# Designing a nanobody against a clostridial FeS cluster biogenesis protein

The target is an FeS cluster biogenesis domain-containing protein from Clostridia, possibly just one domain of it.

Target sequence: MKVIASREAIEYLKDYLKDKEKNAVRFQLCEVCCGTAEMEMVYDRQKDDDECYELEGIKFVASKDFSFLVGNVYIEKTEHGVDIKKNYNY

Starting nanobody: QVQLQESGGGLVQAGGSLRLSCAASGSISDLHAVDWDRQAPGKQRELVATILNDGGIRYADSVKGRFTISRDNAKNTVYLQMNSLKPEDTAVYYCNAYEWDSGGRLKAYWGQGTQVTVSS

The two are predicted to dock like this:
Amino acid sequence: MKVIASREAIEYLKDYLKDKEKNAVRFQLCEVCCGTAEMEMVYDRQKDDDECYELEGIKFVASKDFSFLVGNVYIEKTEHGVDIKKNYNY
Amino acid sequence: QVQLQESGGGLVQAGGSLRLSCAASGSISDLHAVDWDRQAPGKQRELVATILNDGGIRYADSVKGRFTISRDNAKNTVYLQMNSLKPEDTAVYYCNAYEWDSGGRLKAYWGQGTQVTVSS
Repeated sequence: MKVIASREAIEYLKDYLKDKEKNAVRFQLCEVCCGTAEMEMVYDRQKDDDECYELEGIKFVASKDFSFLVGNVYIEKTEHGVDIKKNYNY
Repeated sequence: QVQLQESGGGLVQAGGSLRLSCAASGSISDLHAVDWDRQAPGKQRELVATILNDGGIRYADSVKGRFTISRDNAKNTVYLQMNSLKPEDTAVYYCNAYEWDSGGRLKAYWGQGTQVTVSS
């Protein structure tokens, strides 16, 4: 897993996460309904079995299986925070 | 939304083999990934094997060397070949599909499952 983020997203996350106990950004699936799920970002602490990618002091984490599944992530600033835009190819 | 149908489960003696099939209603070549997971009675659902559209494959440690995931784009089907089966492999096996939507979100869908029972 590799994370790329806009400058604005990085600055938002640095400010939001400073001094937080849950100071990592986790990627995970969230069940929506009826046998479906969507990827989401949540704030969490790093766990022992996580894959971790660090970008400018910000920790991005996922389970090893989900990290393998998702690959690369692009994050940009939104009006109310940050959001995943789409996976991109290197 | 992709519709998935698992098949190939059944009762088999320990040491035996089964091949599970996951037939998709849409083209599997357009999916980001397909995986198999399983759930035994009273246990959490656990990942078994993943195959990515680019050909990347990952197995759970408990099945490495015994199980093989593959796909056949012409038949629009993903397979799980299960060899050297053990009683602890007894579970309902689920096929899951993953695709990126136009908004850049990863979406997942799963089927109803197929029962595998391994007797000693």

Residues are numbered sequentially along each chain, without an antibody numbering scheme. All structures are models, and every statement about binding comes from a computed score for the interface, not from experiment.

The site combines a helical stretch of the target, including Asp65, Phe68 and Leu69, with strands carrying Leu29, Thr36 to Met39, and Asp83 to Lys86. The nanobody's CDR1 and CDR2 meet the helical part. Its CDR3 runs alongside the strands, with Leu106, Ala108 and framework Trp110 forming backbone hydrogen bonds to target Met39, Ala37 and Gly35, respectively. All changes are in the nanobody, and each variant is built from and compared with the best design so far.

## 1. Asn53Asp + Gly103Glu + Arg105His

Asn53 in CDR2 has no steady target contact. In CDR3, Gly103 grazes target Ile84 and Lys85, and Arg105 forms a salt bridge with target Asp83.

The combination is predicted to be helpful and is carried forward. His105 hydrogen-bonds to Asp83, while Asp53 and Glu103 add no contacts. The shorter histidine may suit this spot, but the credit cannot be divided among the changes.

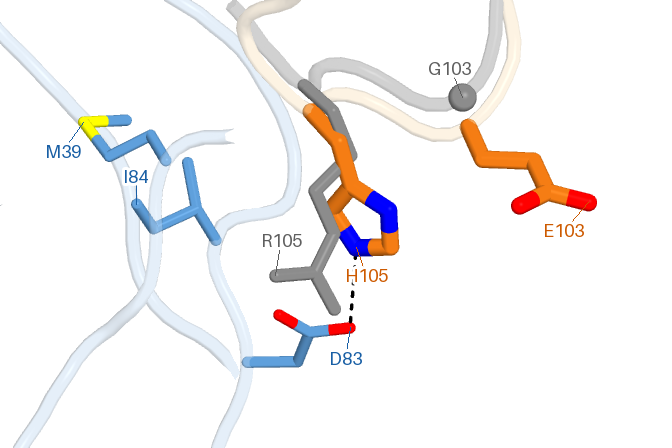
Arg105His and Gly103Glu near target Met39, Asp83 and Ile84, with old side chains gray, new ones orange and target residues blue. The close-ups each come from a single predicted structure, whose polar contacts are dashed; the text counts only contacts that most of the models share.

## 2. Leu52Phe

Leu52 in CDR2 rests against target Phe68.

The variant scores below the best design so far. Phe52 reaches target Leu69 as well, but binder Thr50 loses Phe68 and binder Arg58 loses a hydrogen bond to the backbone of target Lys64. The ring probably disturbs its neighbors.

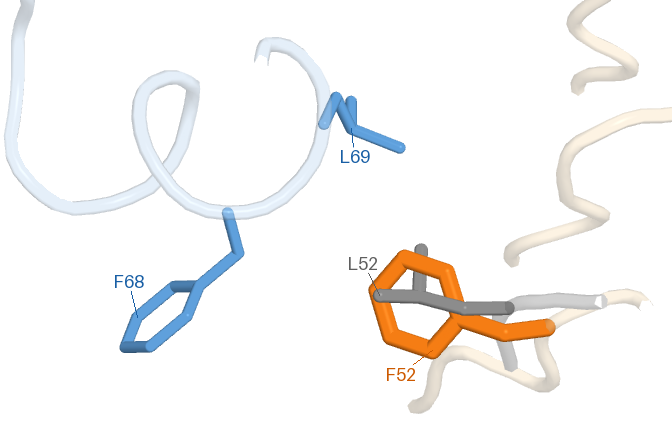
Leu52Phe beside target Phe68 and Leu69.

## 3. Ile57Leu + Arg58Tyr

In CDR2, Ile57 only brushes target Phe68. Arg58 lies against target Lys64 and Phe68, hydrogen-bonds to the Lys64 backbone and forms a salt bridge with Asp65.

Predicted affinity is much lower, and the model cannot place the nanobody reliably. Tyrosine cannot replace the charge pairing with Asp65, which may be part of the cause.

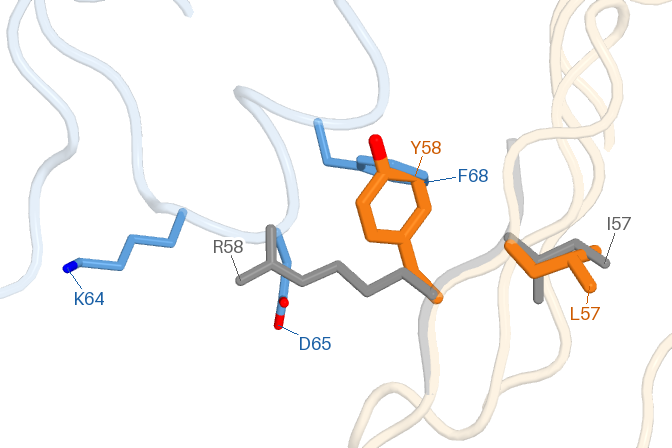
Arg58Tyr and Ile57Leu laid onto the earlier design's pose, near target Lys64, Asp65 and Phe68.

## 4. Leu106Phe + Ala108Val

Leu106 contacts target Met39 and Phe66, and Ala108 contacts target Leu29 and Ala37.

This pair is computed to be unfavorable. Both backbone hydrogen bonds survive, and Phe106 also reaches Leu29 and Leu69, but binder His105 loses its bond to Asp83. The added bulk may shift CDR3.

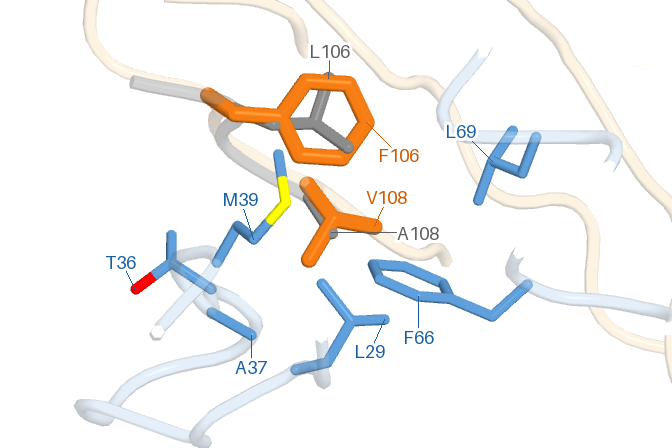
Leu106Phe and Ala108Val among target Leu29, Ala37, Met39, Phe66 and Leu69.

## 5. His105Tyr + Ala108Val

His105 hydrogen-bonds to target Asp83, and Ala108 sits against target Leu29 and Ala37.

The variant scores far below the best design so far, with no dependable binding geometry. Val108 still allowed docking in variant 4, so suspicion falls on the larger ring at 105 or on the combination.

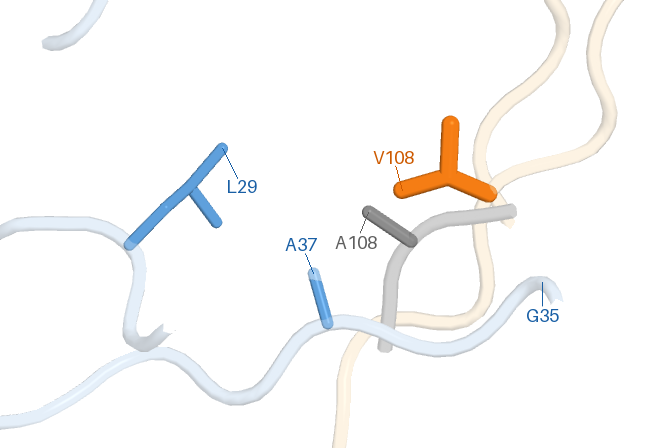
Ala108Val near target Leu29, Gly35 and Ala37.

## 6. Tyr98Pro + Lys107Gly + Ala108Arg

In CDR3, Tyr98 touches target Leu69, Lys107 forms a salt bridge with target Glu38, and Ala108 faces target Leu29.

Together these changes are predicted to be very harmful, and the pose becomes uncertain. Each is a plausible cause: proline constrains the backbone, glycine removes a charge pair, and arginine brings bulk and charge to a nonpolar spot.

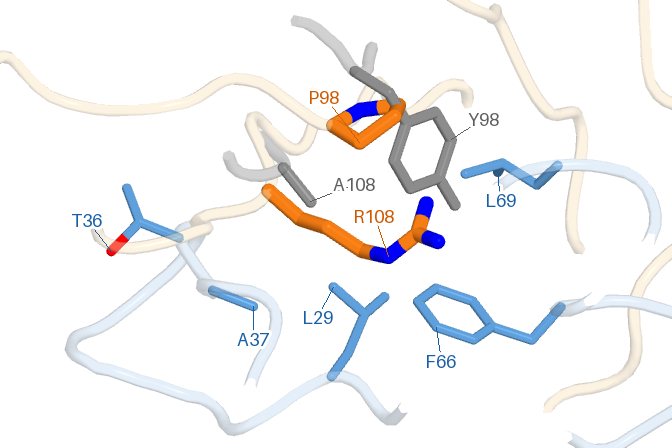
Ala108Arg and Tyr98Pro laid onto the earlier design's pose, near target Leu29, Ala37, Phe66 and Leu69.

## 7. His32Thr + Tyr98Leu

His32 in CDR1 hydrogen-bonds to the backbone of target Leu69, the residue that Tyr98 also touches.

Predicted affinity falls sharply, and no reliable complex emerges. Shortening both side chains may loosen the hold on Leu69.

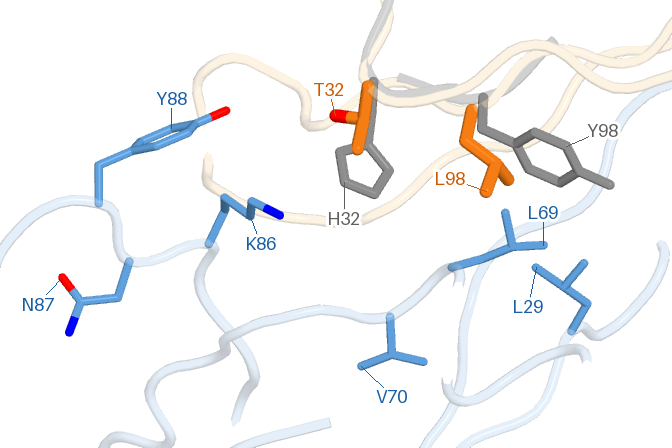
His32Thr and Tyr98Leu near target Leu29, Leu69, Val70 and Lys86.

## 8. Gly104Glu + Tyr109Asn

In CDR3, Gly104 skims target Ile84, Lys85 and Lys86, while Tyr109 lies against target Thr36.

The result is computed to be strongly unfavorable, leaving the docking in doubt. The loop may need glycine's small size or backbone freedom, though losing the ring at 109 could also matter.

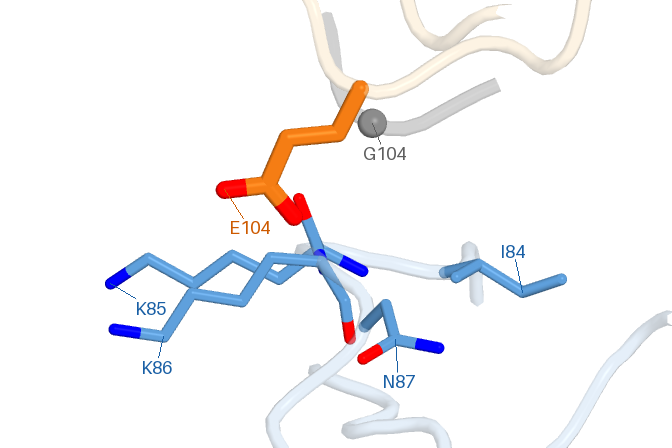
Gly104Glu laid onto the earlier design's pose, beside target Ile84, Lys85, Lys86 and Asn87.

## 9. Val34Met + Tyr109His

Val34 in CDR1 makes no steady target contact, and Tyr109 touches target Thr36.

Predicted affinity is higher, so both changes stay. Met34 remains off the interface, and His109 only grazes target Gly35 and Thr36. Elsewhere, binder Asp30 gains a salt bridge with target Lys86, while binder Leu106 loses Phe66. The benefit may be indirect, through a small repositioning of CDR1.

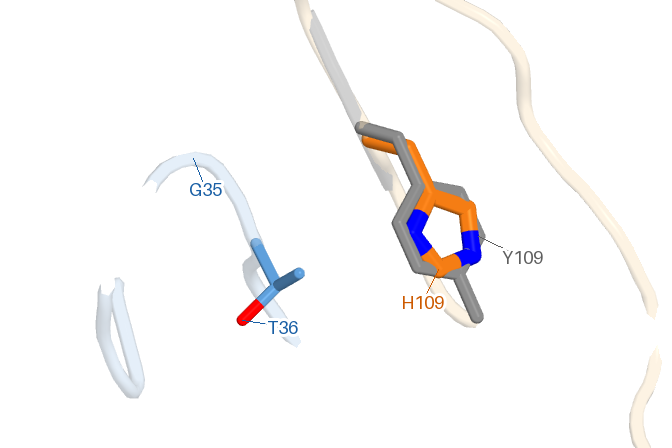
Tyr109His beside target Gly35 and Thr36.

## 10. His32Trp + His109Ser

His32 bonds to the backbone of target Leu69, and His109 lightly touches target Gly35 and Thr36.

The pair is predicted to be very harmful. Ser109 remains peripheral. Trp32 keeps the hydrogen bond and leans on target Lys86, whose salt bridge with binder Asp30 disappears. The large ring may interfere with that pairing.

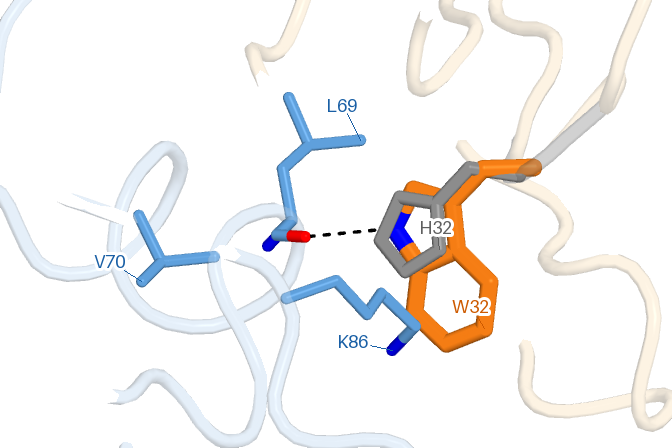
His32Trp near target Leu69, Val70 and Lys86.

## 11. His32Tyr + Gly56Ser + His105Arg

His32 bonds to target Leu69, Gly56 in CDR2 brushes target Phe68, and His105 sits against and bonds to target Asp83.

This variant scores below the best design so far. Tyr32 keeps its bond and adds contact with Leu69, and Ser56 meets Phe68. However, Arg105 leaves Asp83, and target Lys86 loses both the Asp30 salt bridge and a backbone bond with binder Gly104. These polar losses probably outweigh the extra packing.

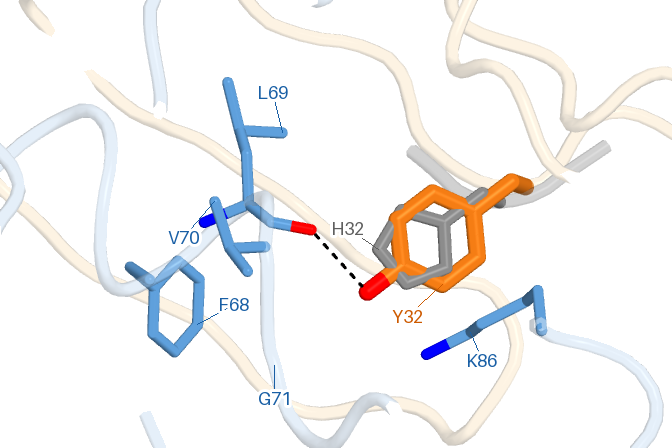
His32Tyr near target Phe68, Leu69, Val70 and Lys86.

## 12. Asp30Ser + Arg58Val

Asp30 in CDR1 pairs with target Lys86. Arg58 pairs with target Asp65 and touches Lys64 and Phe68.

The changes are computed to be unfavorable. Ser30 hardly reaches Lys86, and Val58 retains only Phe68. The loss of both salt bridges is the likely reason.

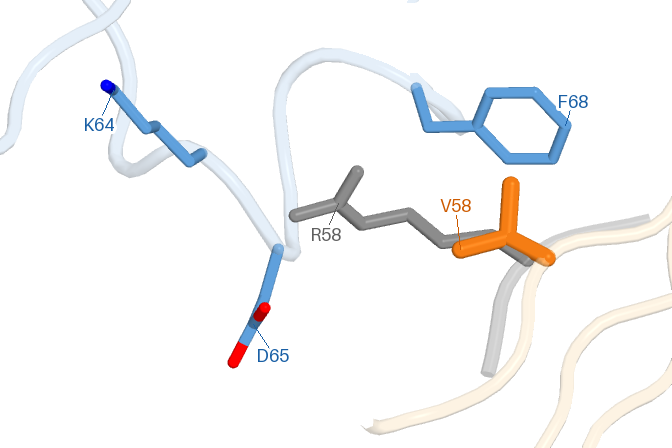
Arg58Val beside target Lys64, Asp65 and Phe68.

## 13. Tyr98Val + Asp101Arg

Tyr98 rests on target Leu69, and Asp101 in CDR3 grazes target Tyr88.

Predicted affinity drops steeply. Val98 still touches Leu69, and Arg101 has no steady partner. Binder Trp100 and Lys107 gain contacts, but the Arg58 salt bridge and the Gly104 backbone bond are lost. Such scattered effects suggest that the whole nanobody sits differently.

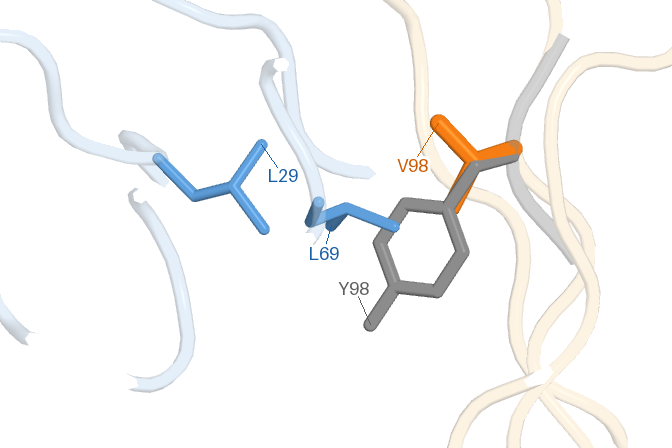
Tyr98Val near target Leu29 and Leu69.

## 14. Leu52Tyr + Trp100Ile + Ala108Leu

Leu52 now touches target Phe68 and Leu69, Trp100 in CDR3 contacts target Met39 and Lys86, and Ala108 meets target Leu29 and Ala37.

The variant scores far below the best design so far and finds no trustworthy pose. Added bulk at 52 and 108 fits the earlier setbacks there, but removing the broad tryptophan ring could matter as much.

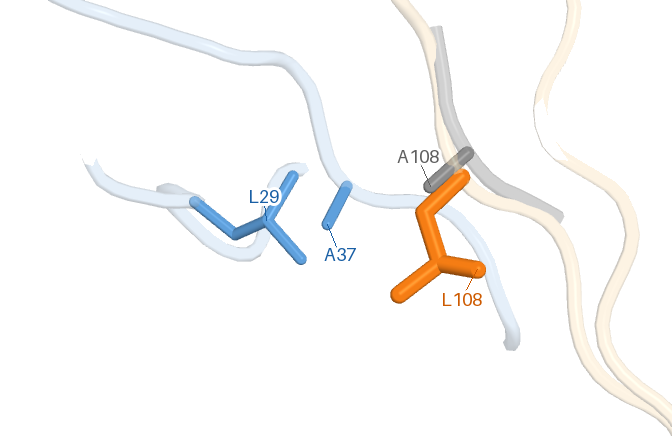
Ala108Leu beside target Leu29 and Ala37.

## 15. Asp30Gly

Asp30 forms the salt bridge with target Lys86.

On its own, this change is predicted to be very harmful. Gly30 has no steady target contact. Variant 12 also lost this bridge at less cost, so glycine may additionally make CDR1 too flexible.

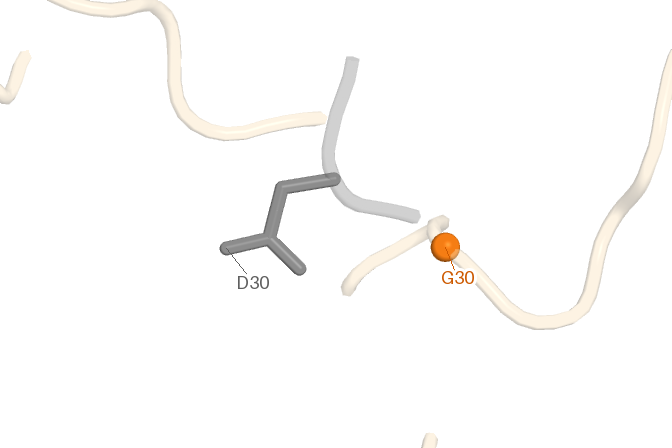
Asp30Gly with the old binder laid onto the new pose and no target residue close enough to draw.

## 16. Asp35Ser

Asp35 in CDR1 has no steady contact with the target.

The change is computed to be favorable and joins the best design so far. Ser35 makes no steady contact either, but binder Thr50 gains target Leu69 and binder His109 settles against target Thr36. Removing a charge may let nearby residues fit better, although the contacts do not establish this.

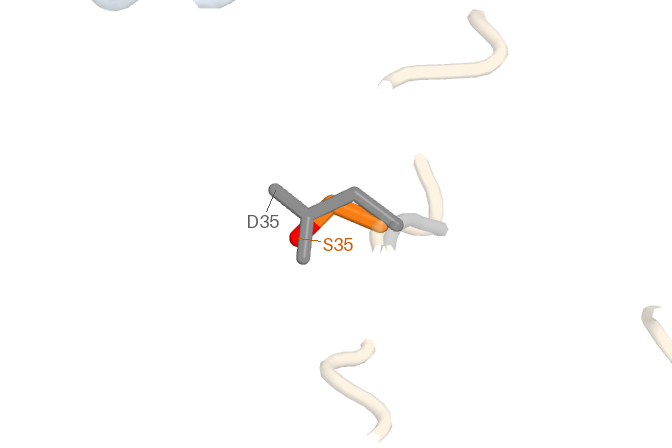
Asp35Ser, with no target residue close enough to draw.

## 17. Gly104Asn + Ala108Gly

Gly104 makes a backbone hydrogen bond with target Lys86. Ala108 makes one with target Ala37 and touches Leu29.

Predicted affinity is lower. Both bonds persist, and Asn104 adds contacts with target Lys85, Lys86 and Tyr88, including a hydrogen bond to Tyr88. Gly108 no longer touches Leu29, and binder His109 loses Thr36. Alanine's methyl group may be needed, or position 104 may prefer glycine.

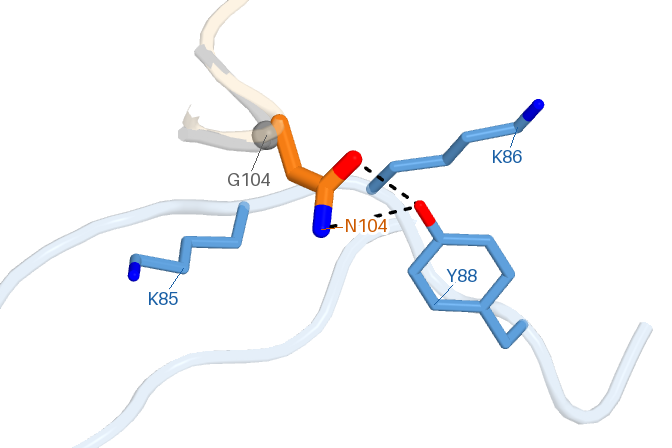
Gly104Asn beside target Lys85, Lys86 and Tyr88.

## 18. Leu52Pro + Gly56Leu + Leu106Gly

Leu52 touches target Phe68 and Leu69, Gly56 brushes Phe68, and Leu106 lies against target Met39.

The combination is computed to be strongly unfavorable. Pro52 keeps only Phe68, Leu56 finds no steady partner, and Gly106 retains just its backbone bond to Met39. Hydrophobic contact is lost in both parts of the site, which probably contributes.

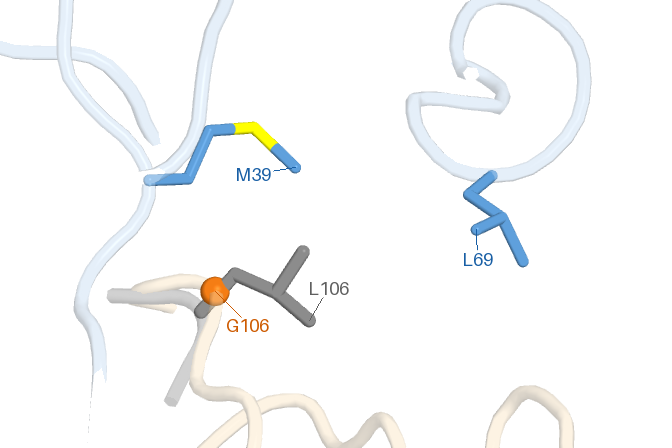
Leu106Gly near target Met39 and Leu69.

## What this target wants from a binder

The best design overall is variant 16, which scores far above the start and has a confidently predicted interface. It carries Val34Met + Asp35Ser + Asn53Asp + Gly103Glu + Arg105His + Tyr109His.

Final nanobody: QVQLQESGGGLVQAGGSLRLSCAASGSISDLHAMSWDRQAPGKQRELVATILDDGGIRYADSVKGRFTISRDNAKNTVYLQMNSLKPEDTAVYYCNAYEWDSEGHLKAHWGQGTQVTVSS

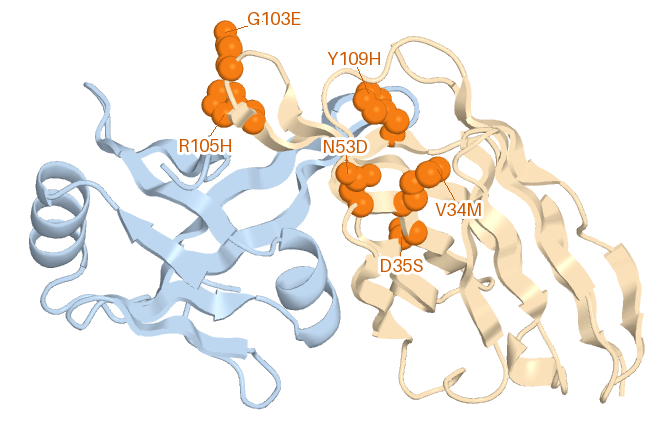
The final complex, with the target pale blue, the binder pale orange and side chains that differ from the start as orange spheres.

The predictions favor a CDR3 that pairs its backbone with the target's, through binder Gly104, Leu106 and Ala108, continued by framework Trp110. Side chains here appear to need a close fit: glycine at 104, leucine against target Met39, and alanine against target Leu29. Binder Trp100 adds a broad ring against Met39 and Lys86.

At target Phe68 and Leu69, the models favor moderate bulk from binder Thr50 and Leu52, the ring of Tyr98, and a backbone-directed hydrogen bond from His32. Around these, they favor complementary polar partners: binder Asp30 for target Lys86, Arg58 for Asp65, Lys107 for Glu38, and His105 for Asp83. Away from direct contact, serine is favored over aspartate at binder position 35.

The predictions argue against a phenylalanine ring at 52 and glycine at 30. With less certainty, because these changes came in groups, they also argue against resizing 32, 106 or 108, shrinking 98, and giving up salt bridges for extra packing.